Designing a minibinder against TsaB

Let us begin with an arginine. It sits on a helix of our target, a positive charge beside a largely uncharged stretch of surface. The target is TsaB from a Candidatus Saccharibacteria bacterium, the dimerization subunit of the tRNA threonylcarbamoyltransferase complex.

The target sequence is: MNILAIRTDKPEAELYAYKDKVELGQLKWQAHLKLSGTIHQKIEEILNKSSISLSELGGIVVFEGPGSFTGLRIGITVANALAYAQAIPVVACAGDDWLNEGIDRLASGNNDKIAKPEYGAPPHITQPRK

Our starting binder, 76 residues long, is: SIEEEWRELEREIDEFLRYQDEMLEEMLAEFEEMLRRGEEPPRDLRRMFRKIRRLQKAIKRFVRTETRERFRRAHQ

This is the structural model for those sequences.
Amino acid sequence: MNILAIRTDKPEAELYAYKDKVELGQLKWQAHLKLSGTIHQKIEEILNKSSISLSELGGIVVFEGPGSFTGLRIGITVANALAYAQAIPVVACAGDDWLNEGIDRLASGNNDKIAKPEYGAPPHITQPRK
Amino acid sequence: SIEEEWRELEREIDEFLRYQDEMLEEMLAEFEEMLRRGEEPPRDLRRMFRKIRRLQKAIKRFVRTETRERFRRAHQ
Repeated sequence: MNILAIRTDKPEAELYAYKDKVELGQLKWQAHLKLSGTIHQKIEEILNKSSISLSELGGIVVFEGPGSFTGLRIGITVANALAYAQAIPVVACAGDDWLNEGIDRLASGNNDKIAKPEYGAPPHITQPRK
Repeated sequence: SIEEEWRELEREIDEFLRYQDEMLEEMLAEFEEMLRRGEEPPRDLRRMFRKIRRLQKAIKRFVRTETRERFRRAHQ
């Protein structure tokens, strides 16, 4: 299974390409406020470096947070769009072992269908509206 | 029928895109709230706002194109 992993919780964005448990490549860049304008090119770059076409992807792992509100939403939205368009599973994971956890979940046939962000600290105690 | 399946596909695409739009719009709503409070957003944040709008449009085009193509291949 060819896997793309996406992590955008901090100004440095991260991409990983795997075949099953074997890392094929990784790509990190200082995205800052430019994440939305750069992430597509970086995905093309890592897939090309790893000799994977977009149609050959079998699953997506995305880091759900905690982290940057803006960065997480952009990365998760892109992950969801890729998974939906290619009809492949997407899993959202957190913690230090998020990548290995996500790969294992994909191998077990898990699919979150729509990844959702985890922003960290709880929202304000009494949220008047969503 | 193929026509009924196509209409159901289009509804599913629209629902998915609506959810993705809402996620990005929450970010944009915070930007607009800054303006409403009389805060001047930095130039870089205004530029980011435009790029997020472009991303929204690109996602819609990508999802629609790829999903419709997969449907056509399945029914050729």

Every structure and binding change here is a computational prediction, not an experimental observation.

The binder lays two helices against the target. From the first, E26 forms a salt bridge with our arginine, R73, while Q20 rests on target T77 and N80, and F16 on N80, A81 and Y84. The second runs from target L33 past S36 to A85 and Q86. We make each design from the best so far, which we call the reference, and compare the two.

Design 1. We substitute E22M and E26I together in the binder's first helix. All told, this variant is predicted to bind far more weakly. E22 has no stable partner in the reference, whereas E26 pairs with target R73, which isoleucine cannot do. That is a plausible cause, but the variant cannot be placed reliably, and we cannot separate the two substitutions.

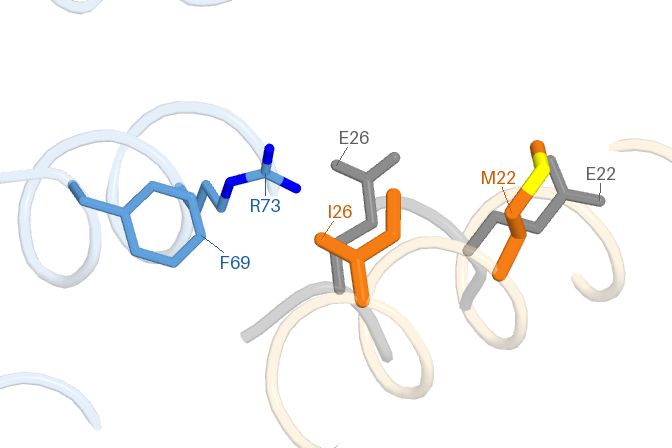
E26I and E22M laid onto the earlier design's pose, with old side chains gray, new ones orange, and target F69 and R73 blue. Dashes in these pictures mark polar contacts in a single prediction; the text counts only contacts that most of the models share.

Design 2. Next comes E22R alone, and the computed verdict is neutral. Neither side chain holds a lasting contact with the target, which may be why reversing the charge is tolerated. Binder M27 picks up target I74, and binder T67 picks up Y84, without evident benefit. We keep the starting design.

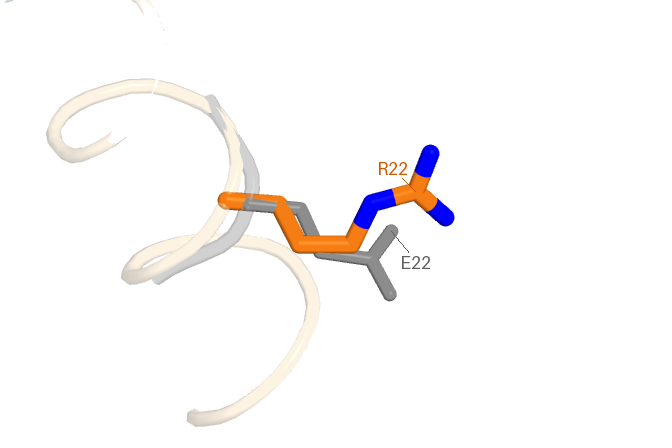
E22R, with no target residue near enough to draw.

Design 3. With F31V, also in the first helix, the modelled grip on the target is looser than before. F31 has no consistent target contact and the variant's placement is uncertain, so contacts do not explain this. Perhaps the large ring supports the binder's own fold.

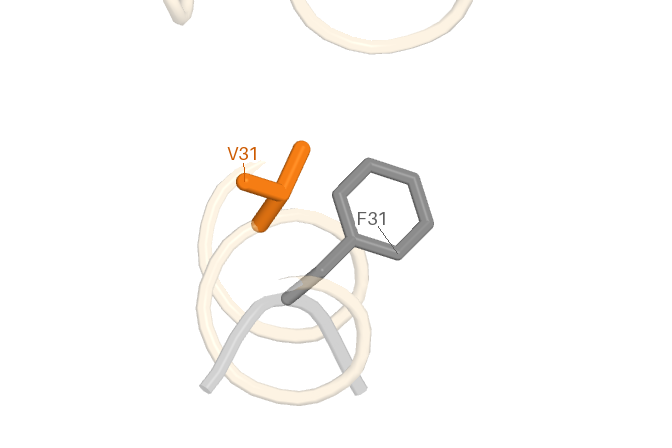
F31V, with no target residue within drawing range.

Design 4. We modify the binder through E26Y, and its predicted affinity falls. Tyrosine takes away the negative charge that meets target R73 and adds a bulky ring. We have no trustworthy structure for the variant, but this single substitution suggests that the salt bridge is worth keeping.

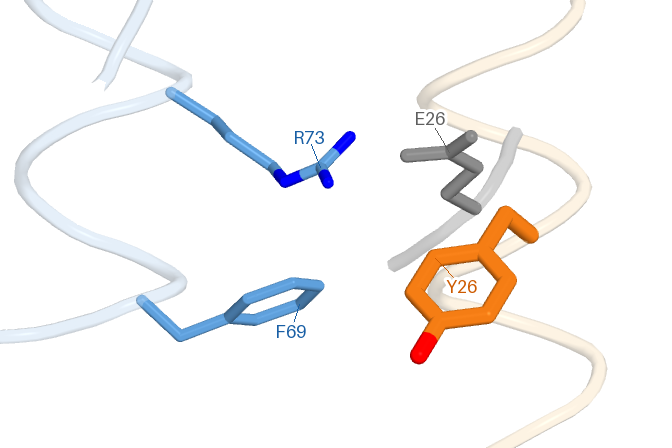
E26Y laid onto the earlier design's pose, beside target F69 and R73.

Design 5. Now take K51D, in the second helix. This variant is predicted to bind far more strongly. The lysine only grazes target K34 and S36, while the aspartate settles against S36 and G37, although binder D44 lets go of target L33. A shorter, negative side chain probably fits better here and relieves repulsion from K34. This becomes the reference.

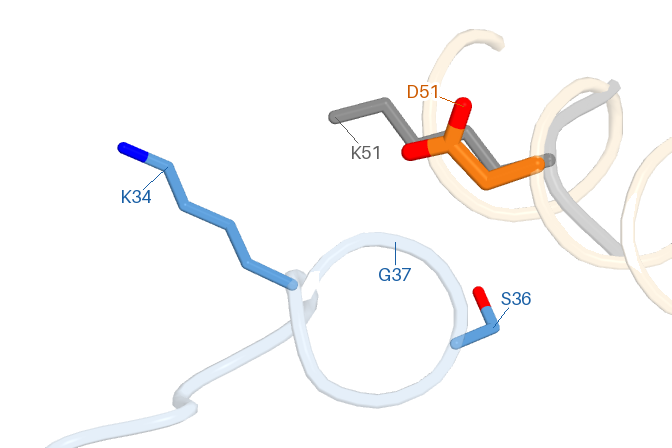
K51D with target K34, S36 and G37.

Design 6. We try L24F in the first helix, and the computed verdict is a gain. Leucine and phenylalanine both lean on target T77. Around them, binder Q20 and I59 recover contact with T77, and Q20 adds a hydrogen bond to its backbone while giving up packing against N80. The larger ring may help seat both helices there. We carry L24F forward with K51D.

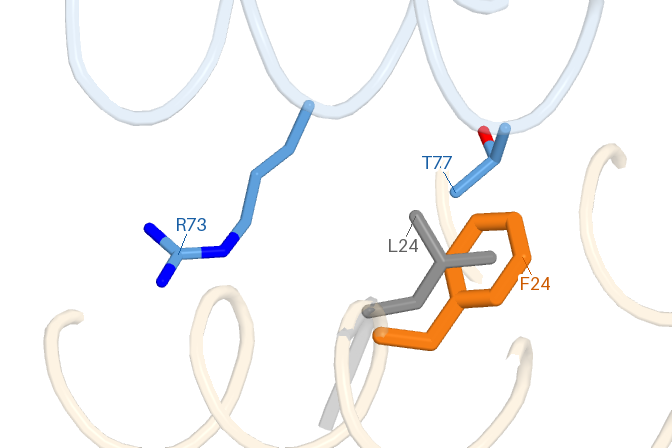
L24F with target R73 and T77.

Design 7. With E26K and L55V, one in each helix, the predicted grip is far looser. Lysine loses the glutamate's salt bridge to target R73 and its contact with F69. Valine keeps target S36 but no longer reaches V78, and binder Q20 loses a hydrogen bond to N80. Either the reversed charge or the shorter side chain could be responsible, and we keep neither.

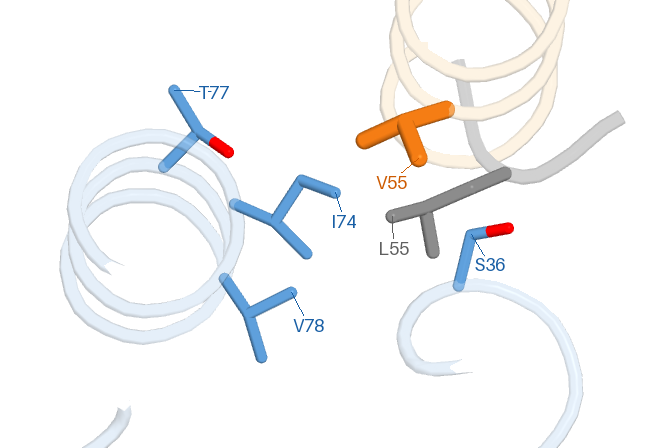
L55V with target S36, I74, T77 and V78.

Design 8. Through M27W we change the first helix again, and the expected affinity falls sharply. Methionine lies against target T70, R73 and I74, and tryptophan keeps only the latter two. Binder E30 and F31 find new partners, but Q20 loses its hydrogen bond to target N80, M23 leaves I76, and E26 stops packing against R73. The rigid ring seems to displace neighbours that flexible methionine accommodates.

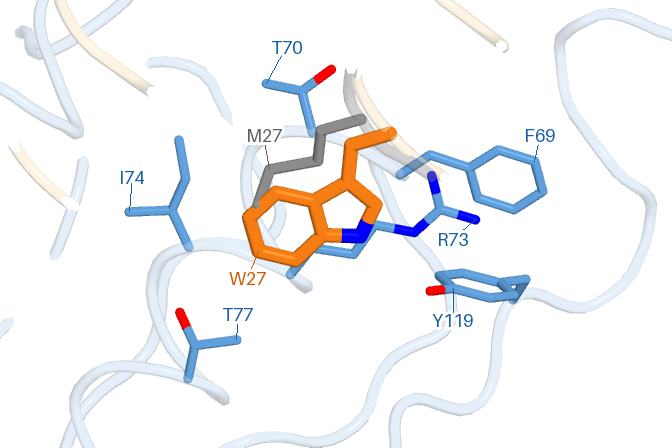
M27W with target F69, T70, R73, I74, T77 and Y119.

Design 9. Toward the end of the second helix we make E66R. All told, its predicted binding is about the same. Arginine stays against target A85 but drops the hydrogen bond to Q86. Elsewhere, binder E30 engages target T70 and R73, and binder E40 meets L33. These shifts may offset one another, and the reference stands.

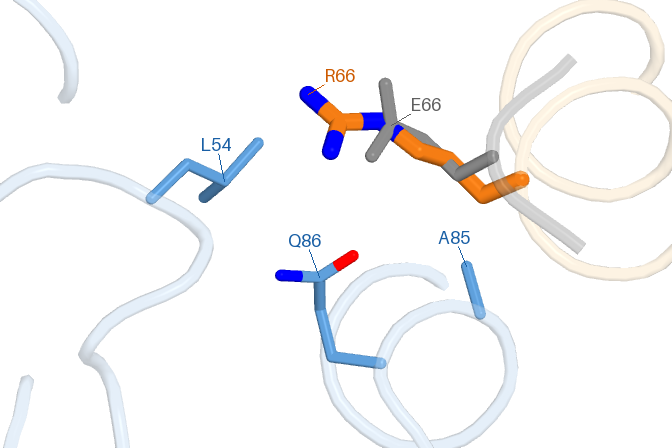
E66R with target L54, A85 and Q86.

Design 10. For F16Y, in the first helix, the computed verdict is a loss. Tyrosine hydrogen-bonds to the backbone of target N80 and A81, but gives up phenylalanine's packing against A81. Binder I13 and Q20 also lose their hydrogen bonds to target Y84 and N80, and M23 leaves I76. Making room for the hydroxyl apparently costs more than its bonds return.

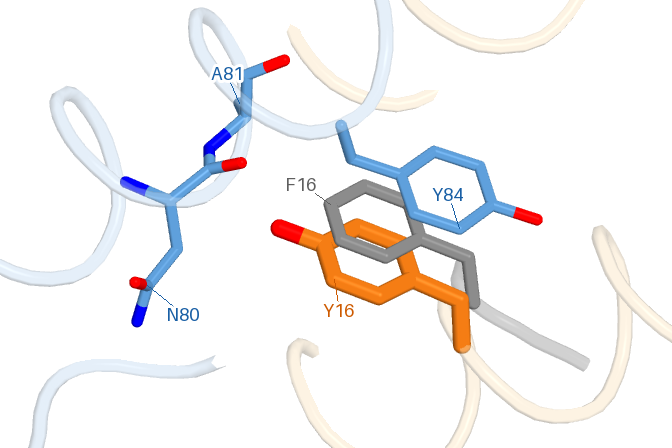
F16Y with target N80, A81 and Y84.

Design 11. At the same position, the F16N variant's modelled grip is far looser than the reference's. Asparagine touches only target Y84, and binder Q20 loses its hydrogen bonds to T77 and N80. Taken with tyrosine, this suggests that the patch prefers a large side chain with no polar tip.

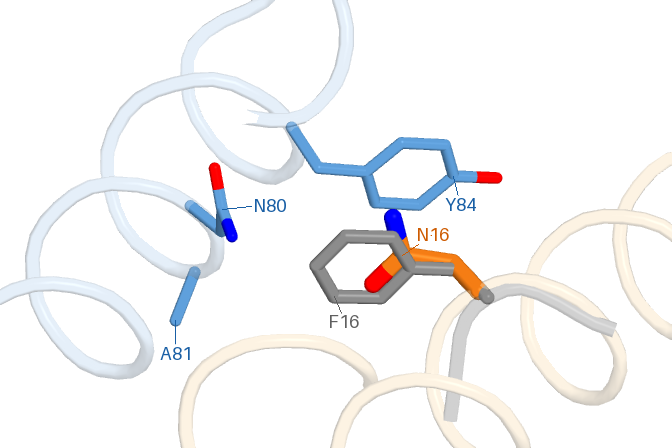
F16N with target N80, A81 and Y84.

Design 12. We alter both helices through E26D and D51L, and predicted affinity falls steeply. The shorter aspartate retains the salt bridge to target R73, but no longer lies against that arginine or F69. Leucine still meets target G37, now without a charge, and binder I59 loses V78. Lost reach, lost charge or both may be to blame.

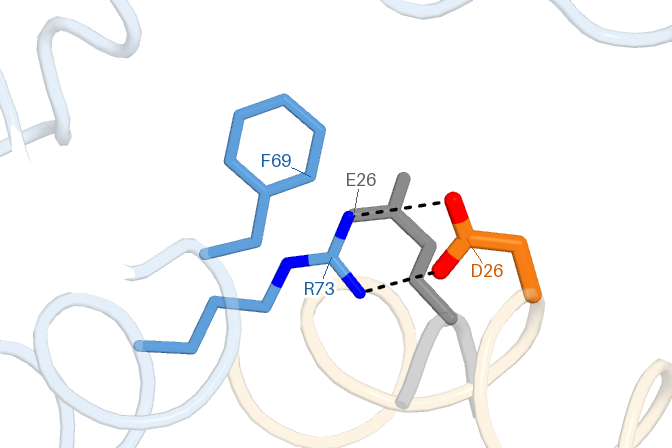
E26D with target F69 and R73.

Design 13. Here we combine I59L and E66R in the second helix, and the variant is predicted to bind more strongly. Leucine covers target T77, V78 and A81 just as isoleucine does, and arginine this time keeps both A85 and the hydrogen bond to Q86. In the binder's loop, E40 engages target H32 and L33, while in the first helix E26 loses packing against R73. Since E66R alone is neutral, I59L is the likelier contributor, perhaps because its branching fits better. Both substitutions enter the reference.

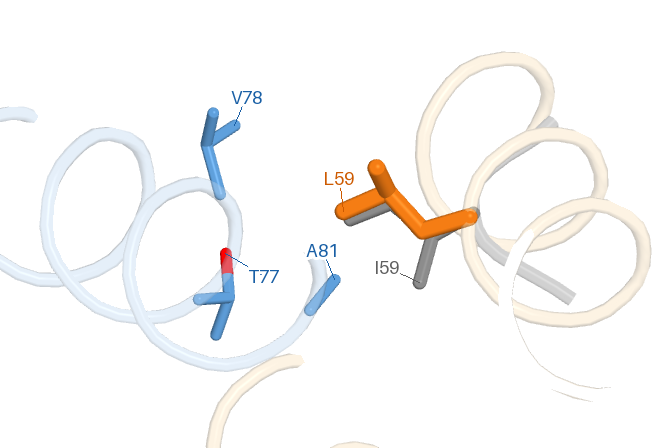
I59L with target T77, V78 and A81.

Design 14. We return to the first helix for Q20V, and the computed verdict is a loss. Valine still touches target T77, but it cannot make glutamine's hydrogen bonds to the T77 backbone and N80. Binder Y19 bonds to N80 instead, amid other shifts along the helix, yet this seems not to compensate.

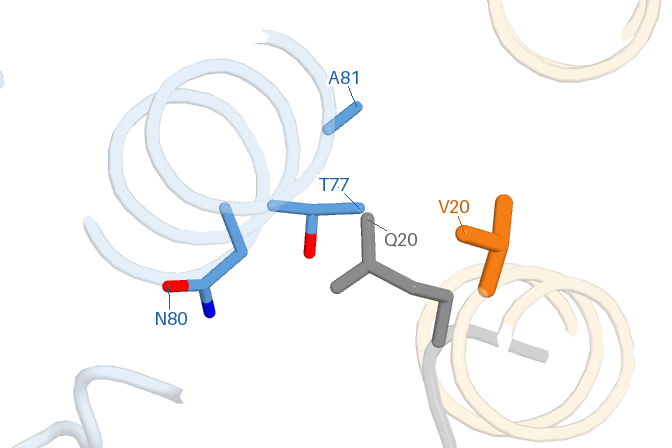
Q20V with target T77, N80 and A81.

Design 15. With L55V alone, the predicted grip is far looser. Again valine keeps target S36 and falls short of V78, and binder E40 also loses H32 and L33. We infer that leucine's extra carbon fills an important space. This substitution could account for much of the drop in design 7, leaving the effect of E26K unresolved.

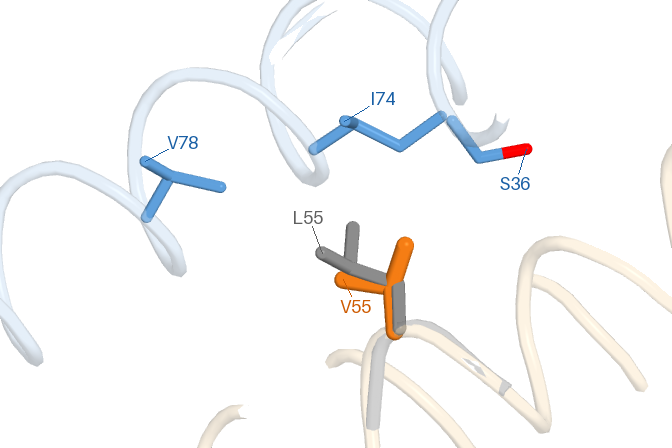
L55V with target S36, I74 and V78.

Design 16. We modify the second helix through R66H and T67I, and expected affinity falls. Isoleucine sits against target Y84 and A85, which threonine merely brushes. Histidine, however, hardly reaches A85 or Q86, and the hydrogen bond to Q86 disappears, as do those from binder I13 to Y84 and E40 to H32. The added packing may not repay these losses, though we cannot single out either substitution.

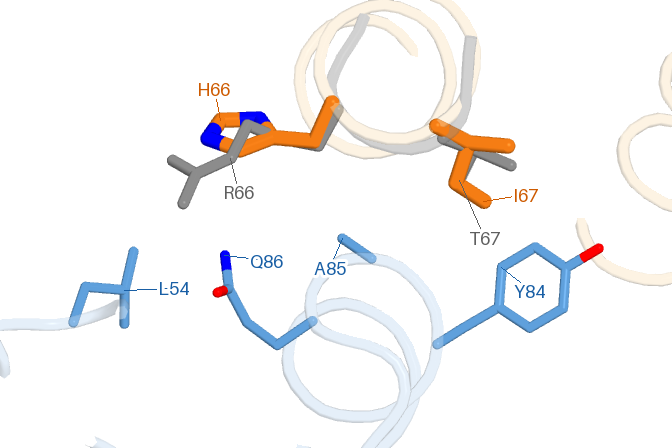
R66H and T67I with target L54, Y84, A85 and Q86.

Design 17. Consider Q20T in the first helix. All told, this variant is predicted to bind more weakly. Threonine only skims target T77 and makes neither of glutamine's hydrogen bonds. As with valine, binder F16, Y19 and M23 lose target I114, K116 and I76, respectively. Polarity without length appears insufficient here.

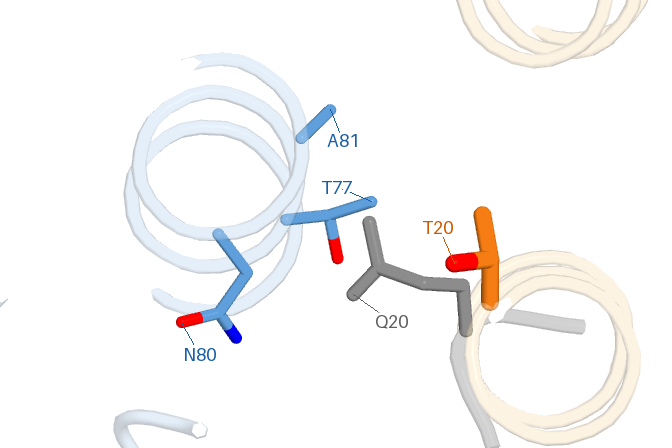
Q20T with target T77, N80 and A81.

Our best overall is design 13, which carries L24F, K51D, I59L and E66R. It is predicted to bind far more strongly than the start, with a confidently modelled interface.

Its sequence is: SIEEEWRELEREIDEFLRYQDEMFEEMLAEFEEMLRRGEEPPRDLRRMFRDIRRLQKALKRFVRTRTRERFRRAHQ

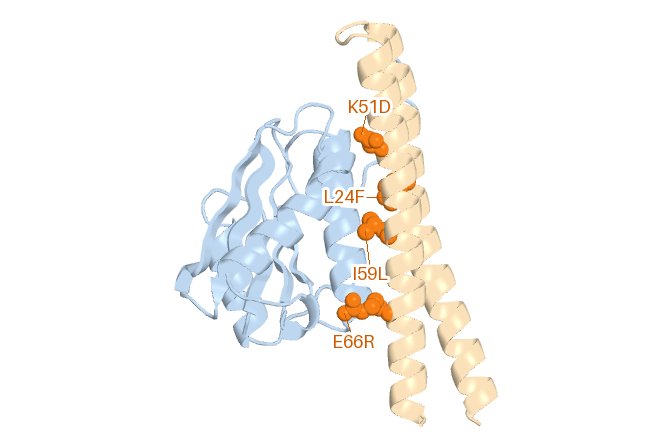
The whole final complex, with the target pale blue, the binder pale orange, and side chains that differ from the start as orange spheres.

So what does this target want from a binder? The predictions favor a closely fitted hydrophobic face along the target helix that runs from T70 to A85. On the binder, that means phenylalanine at 16 and 24, flexible methionine at 27, leucine at 55 to reach target V78, and probably leucine at 59.

They also favor a few well-placed polar side chains: glutamine at 20, long enough to bond with target T77 and N80; aspartate rather than lysine at 51, beside target G37; and glutamate at 26, facing R73. Binder positions 22 and 66 accept either glutamate or arginine.

The same predictions argue against a polar group at binder position 16, shorter side chains at 20 or 55, and a bulky ring at 26 or 27. They also discourage shrinking binder F31, even though it has no steady partner on the target.